A nanobody against a Chloroflexaceae ferredoxin subunit

The starting design was a 115-residue nanobody that sat with its binding loops and part of its framework against the ferredoxin subunit of a non-heme iron oxygenase from a Chloroflexaceae bacterium. All structures and binding effects described here were computed, and none was measured.

Target sequence: MSPVRVASVADVPEGSAHTVEVNGHTIVIVHAGGAFYALDNTCSHADASLGEGEVDSDEMTIECPLHGSLFSLETGKPRTLPAYEPVATYPVTIENGELFVEYSD

Starting nanobody, numbered sequentially rather than by an antibody scheme: QVQLVESGGALVQPGGSLRLSCAASGFTIKNQNVRWYRQAPGKEREWVAGMQDNGIYPSYEDSVKGRFTISRDDARNTVYLQMNSLKPEDTAVYYCNVQLIDPYWGQGTQVTVSS

The two are predicted to dock like this:
């Protein structure tokens, strides 16, 4: 799998989320807790954009804006109902101030 | 067995400095994101500082920005937090955290800032 450049580090400040399209698939890049995470952008419970949700660096979660489910940034697993299925996560790397995602579909 | 051991916490006067260490064993911190959290009595744990596994872009909670510096020594398998210009509100137990699939936490080290 070749990593795909998705954003610059400057585009995603700490505490923010940035959505990008990779091969027709929308993922969210989240800067939290001093690190970058990549997840599927669509909440597993509802047709909502996680990139519109609140990032919490204390708990390392992102909140689905429609029903408030909290998803772990590190695992994609929901921590709260109504979501009960995880969202996919992808490895993120940094090269020369640019963010890359290992996307495999 | 995975273990994180924090050290360096002490009683210090306002305006003082401390350097916290977090030694990891049973795994390597290379290629892992590292973070410091703190918990004051009666308060929830809060994120303080973090650093990406292969990046040079540390991040800090606003109240410590400019005063605290996170660093790592992958060869010594250790994470550091340099704390300068300490204030009474920095009083807390400090925890390092390294996240793989399940979070790993240390036992914590007490920092007390008081005259």
């Amino acid at each position: 799998m070749s990593p795909v450049r998705v954003a610059s580090v400057a585009d995603v400040p700490e505490g923010s989320a940035h959505t990008v399209e990779v091969n027709g698939h929308t993922i969210v890049i989240v800067h939290a807790g001093g690190a970058f995470y990549a997840l599927d952008n669509t909440c597993s419970h509802a047709d909502a954009s996680l990139g519109e949700g609140e990032v919490d660096s204390d708990e390392m979660t992102i909140e689905c804006p429609l029903h408030g489910s909290l998803f772990s940034l590190e695992t994609g697993k929901p921590r709260t109902l109504p979501a009960y299925e995880p969202v996919a996560t992808y490895p993120v790397t940094i090269e020369n101030g640019e963010l890359f995602v290992e996307y495999s579909d | 067995q995975v273990q994180l051991v924090e050290s360096g916490g002490a009683l210090v006067q306002p305006g003082g400095s401390l350097r916290l260490s977090c030694a990891a064993s049973g795994f390597t911190i290379k290629n892992q994101n590292v973070r410091w959290y703190r918990q004051a009595p009666g308060k929830e744990r809060e994120w303080v500082a973090g650093m990406q596994d292969n990046g040079i872009y540390p991040s800090y909670e606003d109240s410590v920005k400019g005063r605290f510096t996170i660093s790592r020594d992958d060869a010594r398998n250790t994470v550091y937090l340099q704390m300068n210009s300490l204030k009474p509100e920095d009083t807390a137990v400090y925890y390092c955290n390294v996240q793989l699939i399940d979070p790993y936490w240390g036992q914590g080290t007490q920092v007390t800032v008081s005259s």

In CDR1, the binder's Asn33 and Arg35 hydrogen-bonded to target Tyr37, and Arg35 formed a salt bridge with target Glu74. In CDR2, Gln52 paired backbone to backbone with target Gly34, Tyr57 rested on target Val9 and Ile94, and Ser59 met target Glu14 and His31. Gln99 of CDR3 reached target Glu74, while the binder's framework residues Tyr37 and Trp47 lay against target Ser57 and Asp58. Each candidate carried one or more swaps made to the working design, the best so far.

The first candidate, S59H, replaced a serine that hydrogen-bonded to target Glu14 and His31. In the prediction it looked like a large step backward. No reliable pose emerged, perhaps because an imidazole ring could not fit where the small hydroxyl had reached its partners.

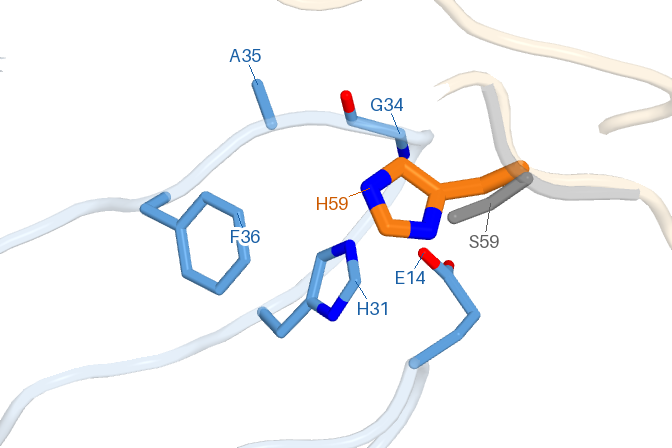
S59H overlaid on the earlier pose near target Glu14 and His31, with the old side chain gray, the new one orange and target residues blue. Each close-up shows one of several predicted models, with close polar atoms joined by dashes; some don't hold up in repeat predictions, and the text doesn't count them.

M51L changed a methionine that only grazed target Gly33 and Gly34. Compared with the working design, it showed a loss of predicted affinity, and its placement became uncertain. Such faint contacts did not explain the loss, though branched leucine may have supported CDR2 differently.

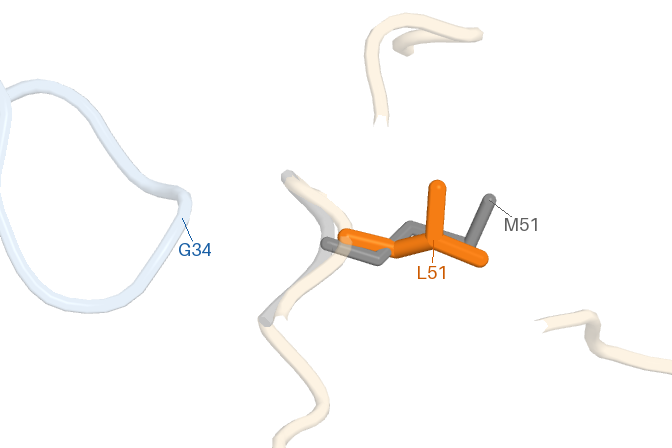
M51L beside target Gly34.

N33Y/M51N/N54S/I101L altered Asn33, which lay on target Ala35 and bonded to target Tyr37, and three residues that brushed target Gly33 and Gly34, Ile94, and Thr75, respectively. Against the working design, it was expected to lose heavily on binding. The complex could not be modelled with confidence. A bulky tyrosine or a polar residue at 51 might have been responsible, but neither was isolated.

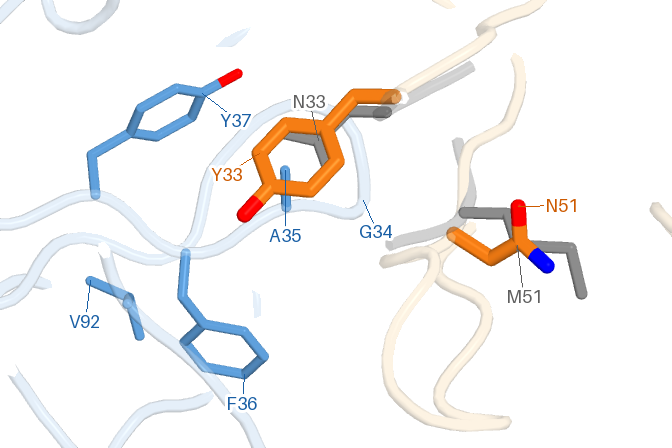
N33Y and M51N near target Gly34, Ala35 and Tyr37.

N54L/S59R/Q99T/I101F replaced Ser59 and Gln99, the hydrogen-bond partners of target Glu14 and Glu74, along with the peripheral Asn54 and Ile101. Of the two, the working design was by far the better predicted binder. The candidate found no dependable pose. Arginine might have complemented Glu14 in charge, but like histidine it may have needed too much room.

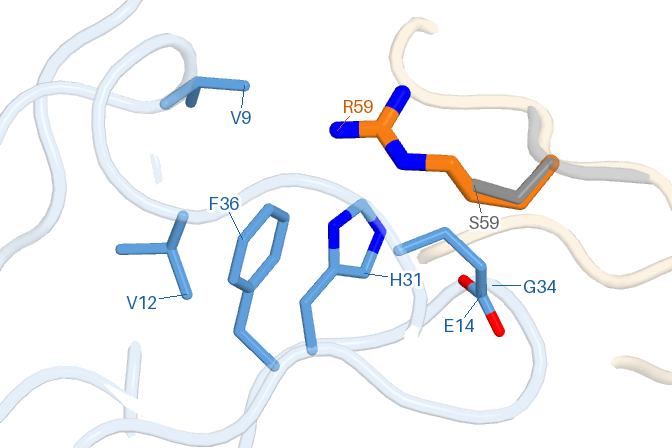
S59R overlaid on the earlier pose near target Glu14, His31 and Phe36.

N33P removed the asparagine that touched target Ala35 and hydrogen-bonded to target Tyr37. The modelled mutant looked like an improvement and became the working design. Proline kept the Ala35 contact and gave up the hydrogen bond, while binder Gln52 and Ser59 gained bonds to the backbone of target Val92 and Gly34, respectively. Because proline restricts its own backbone, it may have steadied CDR1 while offering a compact nonpolar surface to the alanine.

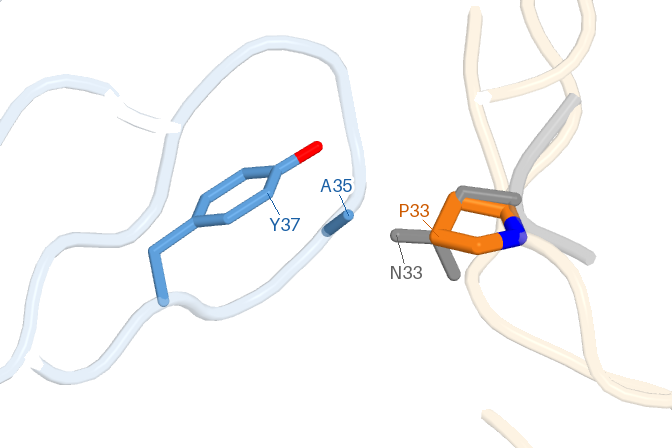
N33P beside target Ala35 and Tyr37.

Q99F replaced a glutamine that now bonded to target Tyr37 and lay against both it and Glu74. Relative to the working design, computed affinity fell. The phenylalanine made no lasting contact, and although binder Ile101 settled on target Thr75, Gln52 lost its bond to target Val92. A polar contact had apparently been surrendered for a ring that found no seat.

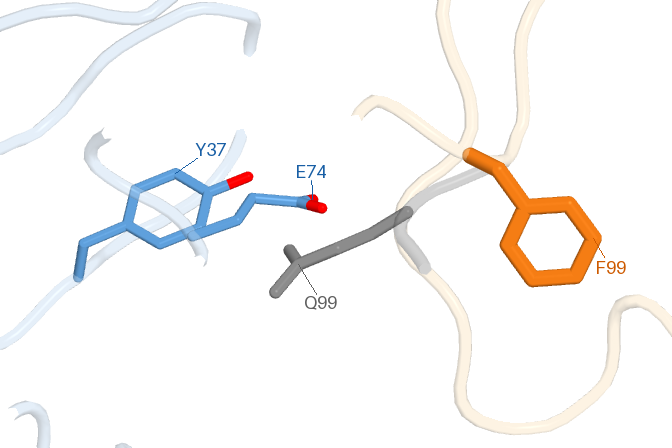
Q99F near target Tyr37 and Glu74.

G50V added a side chain where the binder skimmed target Gly33 and Gly34. It was predicted to lose to the working design by a wide margin, and no convincing complex formed. Glycines let backbones approach closely, and valine probably obstructed that approach.

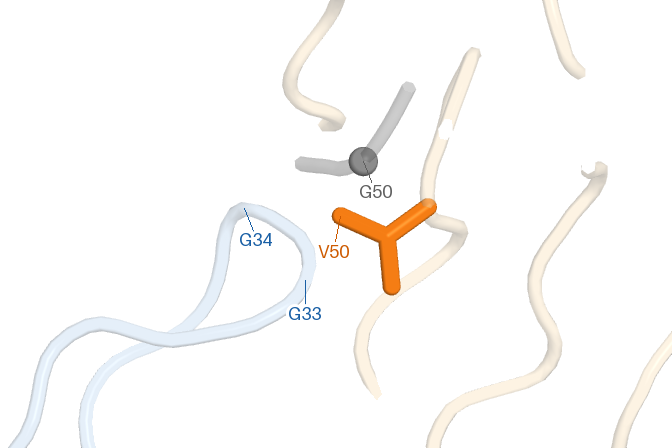
G50V facing target Gly33 and Gly34.

Y57F/Q99F/L100V/D102E changed Tyr57, which lay on target Val9, Ile94 and Gly97 and bonded to the Gly97 backbone, and Gln99, still against target Tyr37 and Glu74. Leu100 had no steady contact, and Asp102 sat near the like-charged target Glu74. Of the two designs, the candidate was the better predicted binder, and all four swaps were carried forward.

Phe57 kept the packing without the hydrogen bond, Phe99 now rested on target Glu74 and Thr75, and Gln52 lost its bond to target Val92. Neither Val100 nor Glu102 held a contact, and the like-charge encounter disappeared. Since Q99F alone had fared worse, its companions may have helped seat the ring or eased repulsion, but no single swap could take the credit.

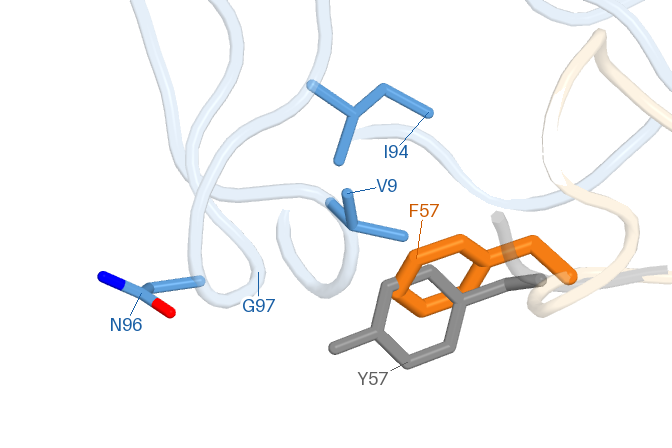
Y57F near target Val9, Ile94 and Gly97.

F99L exchanged the ring lying on target Glu74 and Thr75 for a smaller aliphatic group. By prediction this was a major setback. The pose became unreliable, suggesting that this arrangement of CDR3 needed the broad, flat ring and that hydrophobicity alone was insufficient.

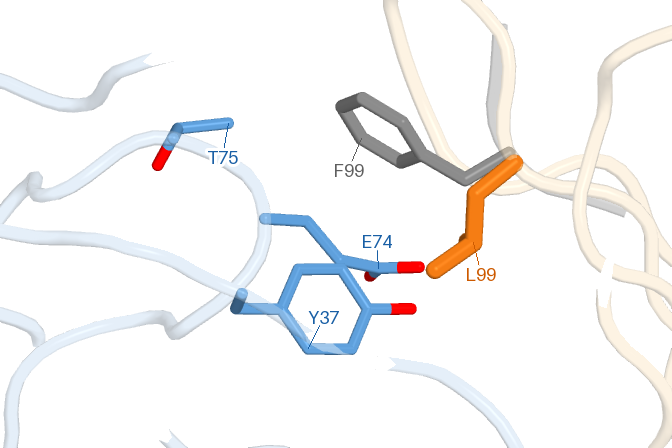
F99L overlaid on the earlier pose near target Tyr37, Glu74 and Thr75.

M51R/F57Y/S59R/F99Y altered Met51 beside the target glycines, Phe57 on target Val9, Ile94 and Gly97, Ser59 at target Glu14 and His31, and Phe99 on target Glu74 and Thr75. Compared with the working design, it showed a steep loss of predicted affinity. No trustworthy placement was found. Either arginine could have crowded the interface, and the tyrosines could not be judged separately.

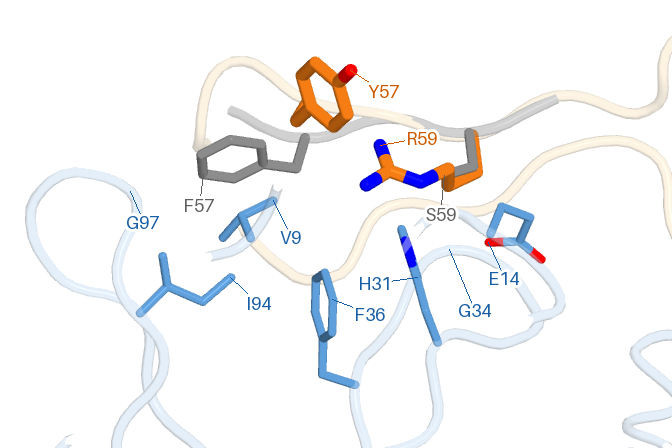
S59R and F57Y overlaid on the earlier pose near target Val9, Glu14, His31 and Ile94.

F57Y alone restored a hydroxyl to the ring on target Val9, Ile94 and Gly97. It likely tied with the working design on computed binding and was not adopted. Tyrosine kept the packing and regained the bond to the Gly97 backbone, which perhaps only repaid the cost of shedding water. The tie suggested that the earlier four-swap gain had come mainly from CDR3.

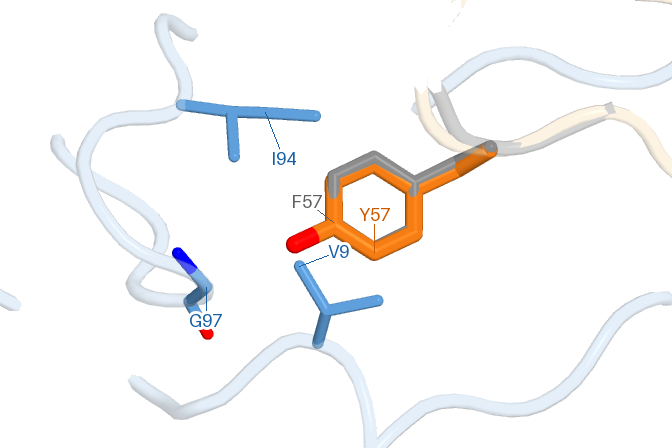
F57Y near target Val9, Ile94 and Gly97.

G55S replaced a CDR2 glycine with no stable target contact. Between this candidate and the working design, the prediction favored the candidate, which took its place. Serine only brushed target Ile94, but binder Ile56 gained packing on target Phe36 while Phe57 left target Val9 and Ile94. The benefit therefore seemed indirect, with a reshaped loop presenting Ile56 to the hydrophobic patch.

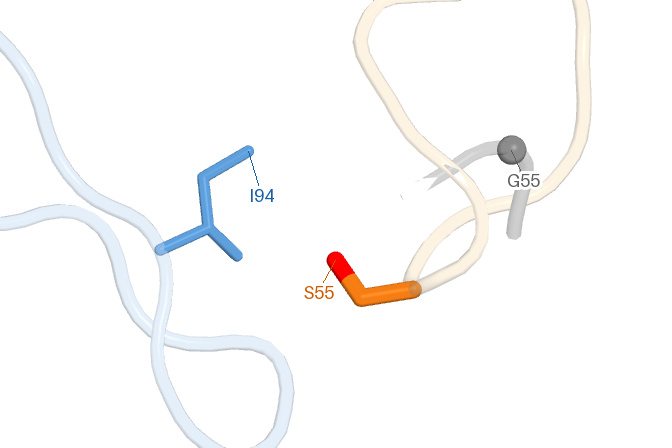
G55S near target Ile94, with the old binder laid onto the new pose.

Q52V/I56M/S59H/F99K changed Gln52, which bonded to the backbone of target Gly34 and Phe36, Ile56 on target Phe36 and Ile94, and the contact residues Ser59 and Phe99. The mutant looked like a long step backward in the model. It had no well-defined pose. S59H had been damaging alone, but with so many contacts disturbed, the blame could not be divided.

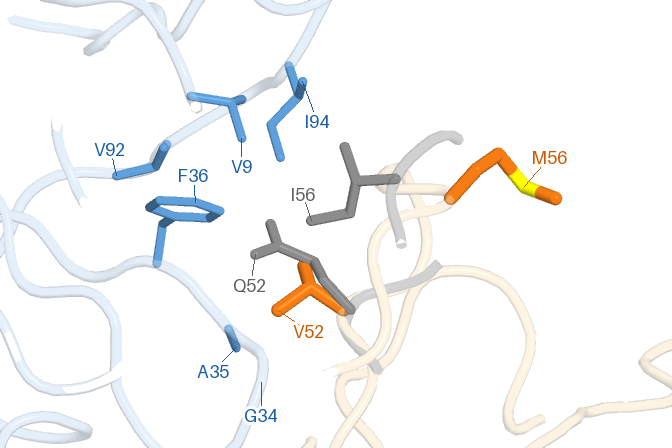
Q52V and I56M overlaid on the earlier pose near target Gly34, Phe36 and Ile94.

V34M changed a CDR1 valine that made no sustained contact with the target. Predicted affinity was essentially unchanged from the working design, which was retained. Methionine made no contact either, consistent with a side chain facing away from the interface.

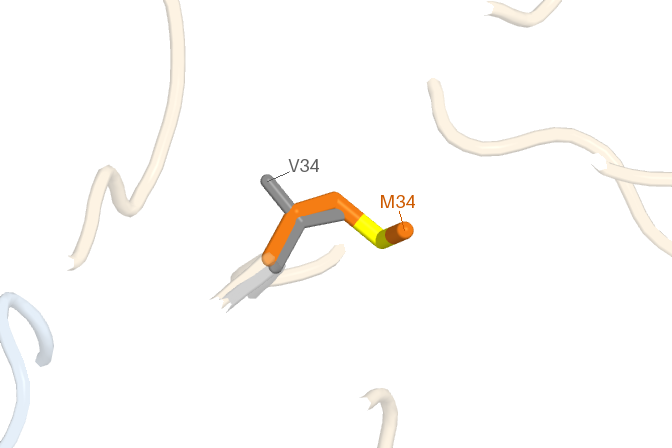
V34M, with no target residue close enough to be drawn.

D53P replaced a CDR2 aspartate that also lacked a steady target contact. Against the working design, it was expected to lose badly on binding. Proline made no contact itself, but binder Ile56 came away from target Phe36 and Ile94. Its ring probably forced the loop out of the shape that presented Ile56.

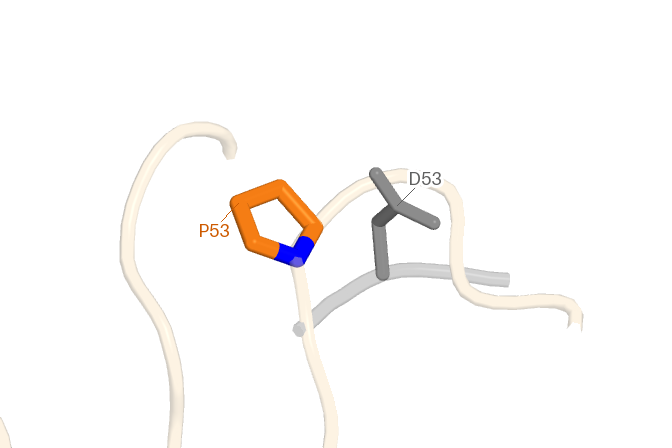
D53P, with no target residue near enough to be shown.

R35N/G50S/Q52M/S55N replaced Arg35, with its salt bridge to target Glu74 and bonds to target Gly33 and Tyr37, and Gln52, with its bonds to the target backbone. Gly50 and Ser55 had made only glancing contacts. Of the two, the working design was much the stronger predicted binder. The candidate could not be placed reliably. Neutral, shorter asparagine could not reproduce the salt bridge, a plausible but unisolated cause.

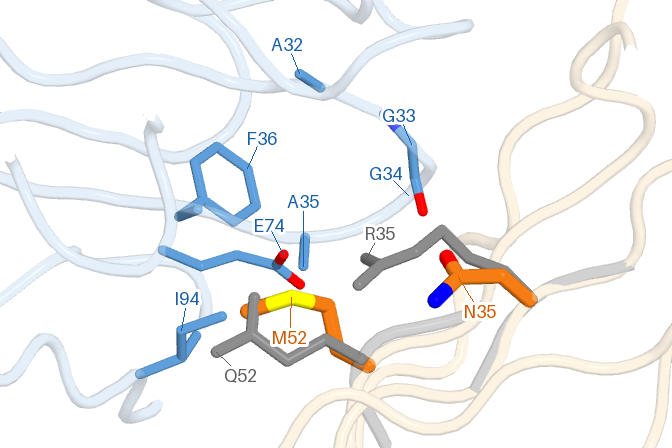
Q52M and R35N overlaid on the earlier pose near target Gly33, Phe36 and Glu74.

P33M/G50Y/M51L/S59K altered Pro33 on target Ala35, Gly50 and Met51 beside the target glycines, and Ser59 at target Glu14 and His31. Computationally, it looked like a severe setback, and no credible pose remained. M51L had already been unfavorable alone, and the large residues at 50 and 59 probably added crowding.

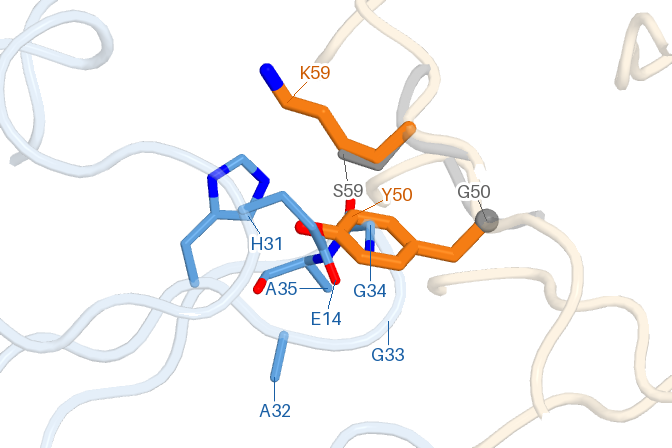
S59K and G50Y overlaid on the earlier pose near target Glu14, His31, Gly33 and Gly34.

Q52L replaced the glutamine that packed on target Ala35 and Ile94 and bonded to the backbone of target Gly34 and Phe36. Compared with the working design, it showed a large drop in predicted affinity. Its position on the target was unresolved. Leucine has no side-chain amide, so the result suggested that the bond to the Phe36 backbone mattered despite the nonpolar surroundings.

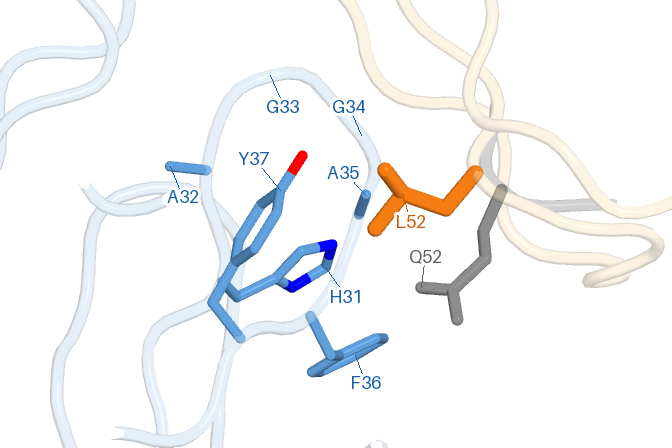
Q52L overlaid on the earlier pose near target Gly34, Ala35 and Phe36.

The best design overall carried N33P/G55S/Y57F/Q99F/L100V/D102E. It had a confidently modelled interface and was predicted to bind far better than the start.

Final sequence: QVQLVESGGALVQPGGSLRLSCAASGFTIKNQPVRWYRQAPGKEREWVAGMQDNSIFPSYEDSVKGRFTISRDDARNTVYLQMNSLKPEDTAVYYCNVFVIEPYWGQGTQVTVSS

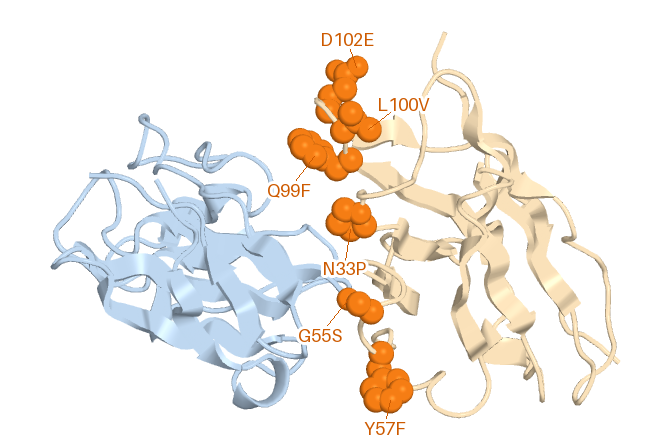
The whole final complex, with the target pale blue, the binder pale orange and side chains that differ from the start as orange spheres.

The predictions favored a binder that fitted closely around target Gly33 to Tyr37. On the binder, that meant compact proline at 33, no side chain at 50, glutamine at 52 to bond to the target backbone, and small, polar serine at 59 for target Glu14 and His31. Arg35 supplied a positive charge for target Glu74, and framework Tyr37 and Trp47 covered target Ser57 and Asp58, though none of these three was varied alone.

Nonpolar packing came from binder Ile56 on target Phe36 and Ile94, apparently helped by Ser55, and from Phe99 on target Glu74 and Thr75, favored only alongside its companion swaps. Position 57 accepted either phenylalanine or tyrosine when compared, and 34 tolerated methionine. The predictions argued against bulk at 50 or 59, leucine at 51, 52 or 99, and proline at 53, where a residue that made no steady contact still seemed to govern how its loop met the target.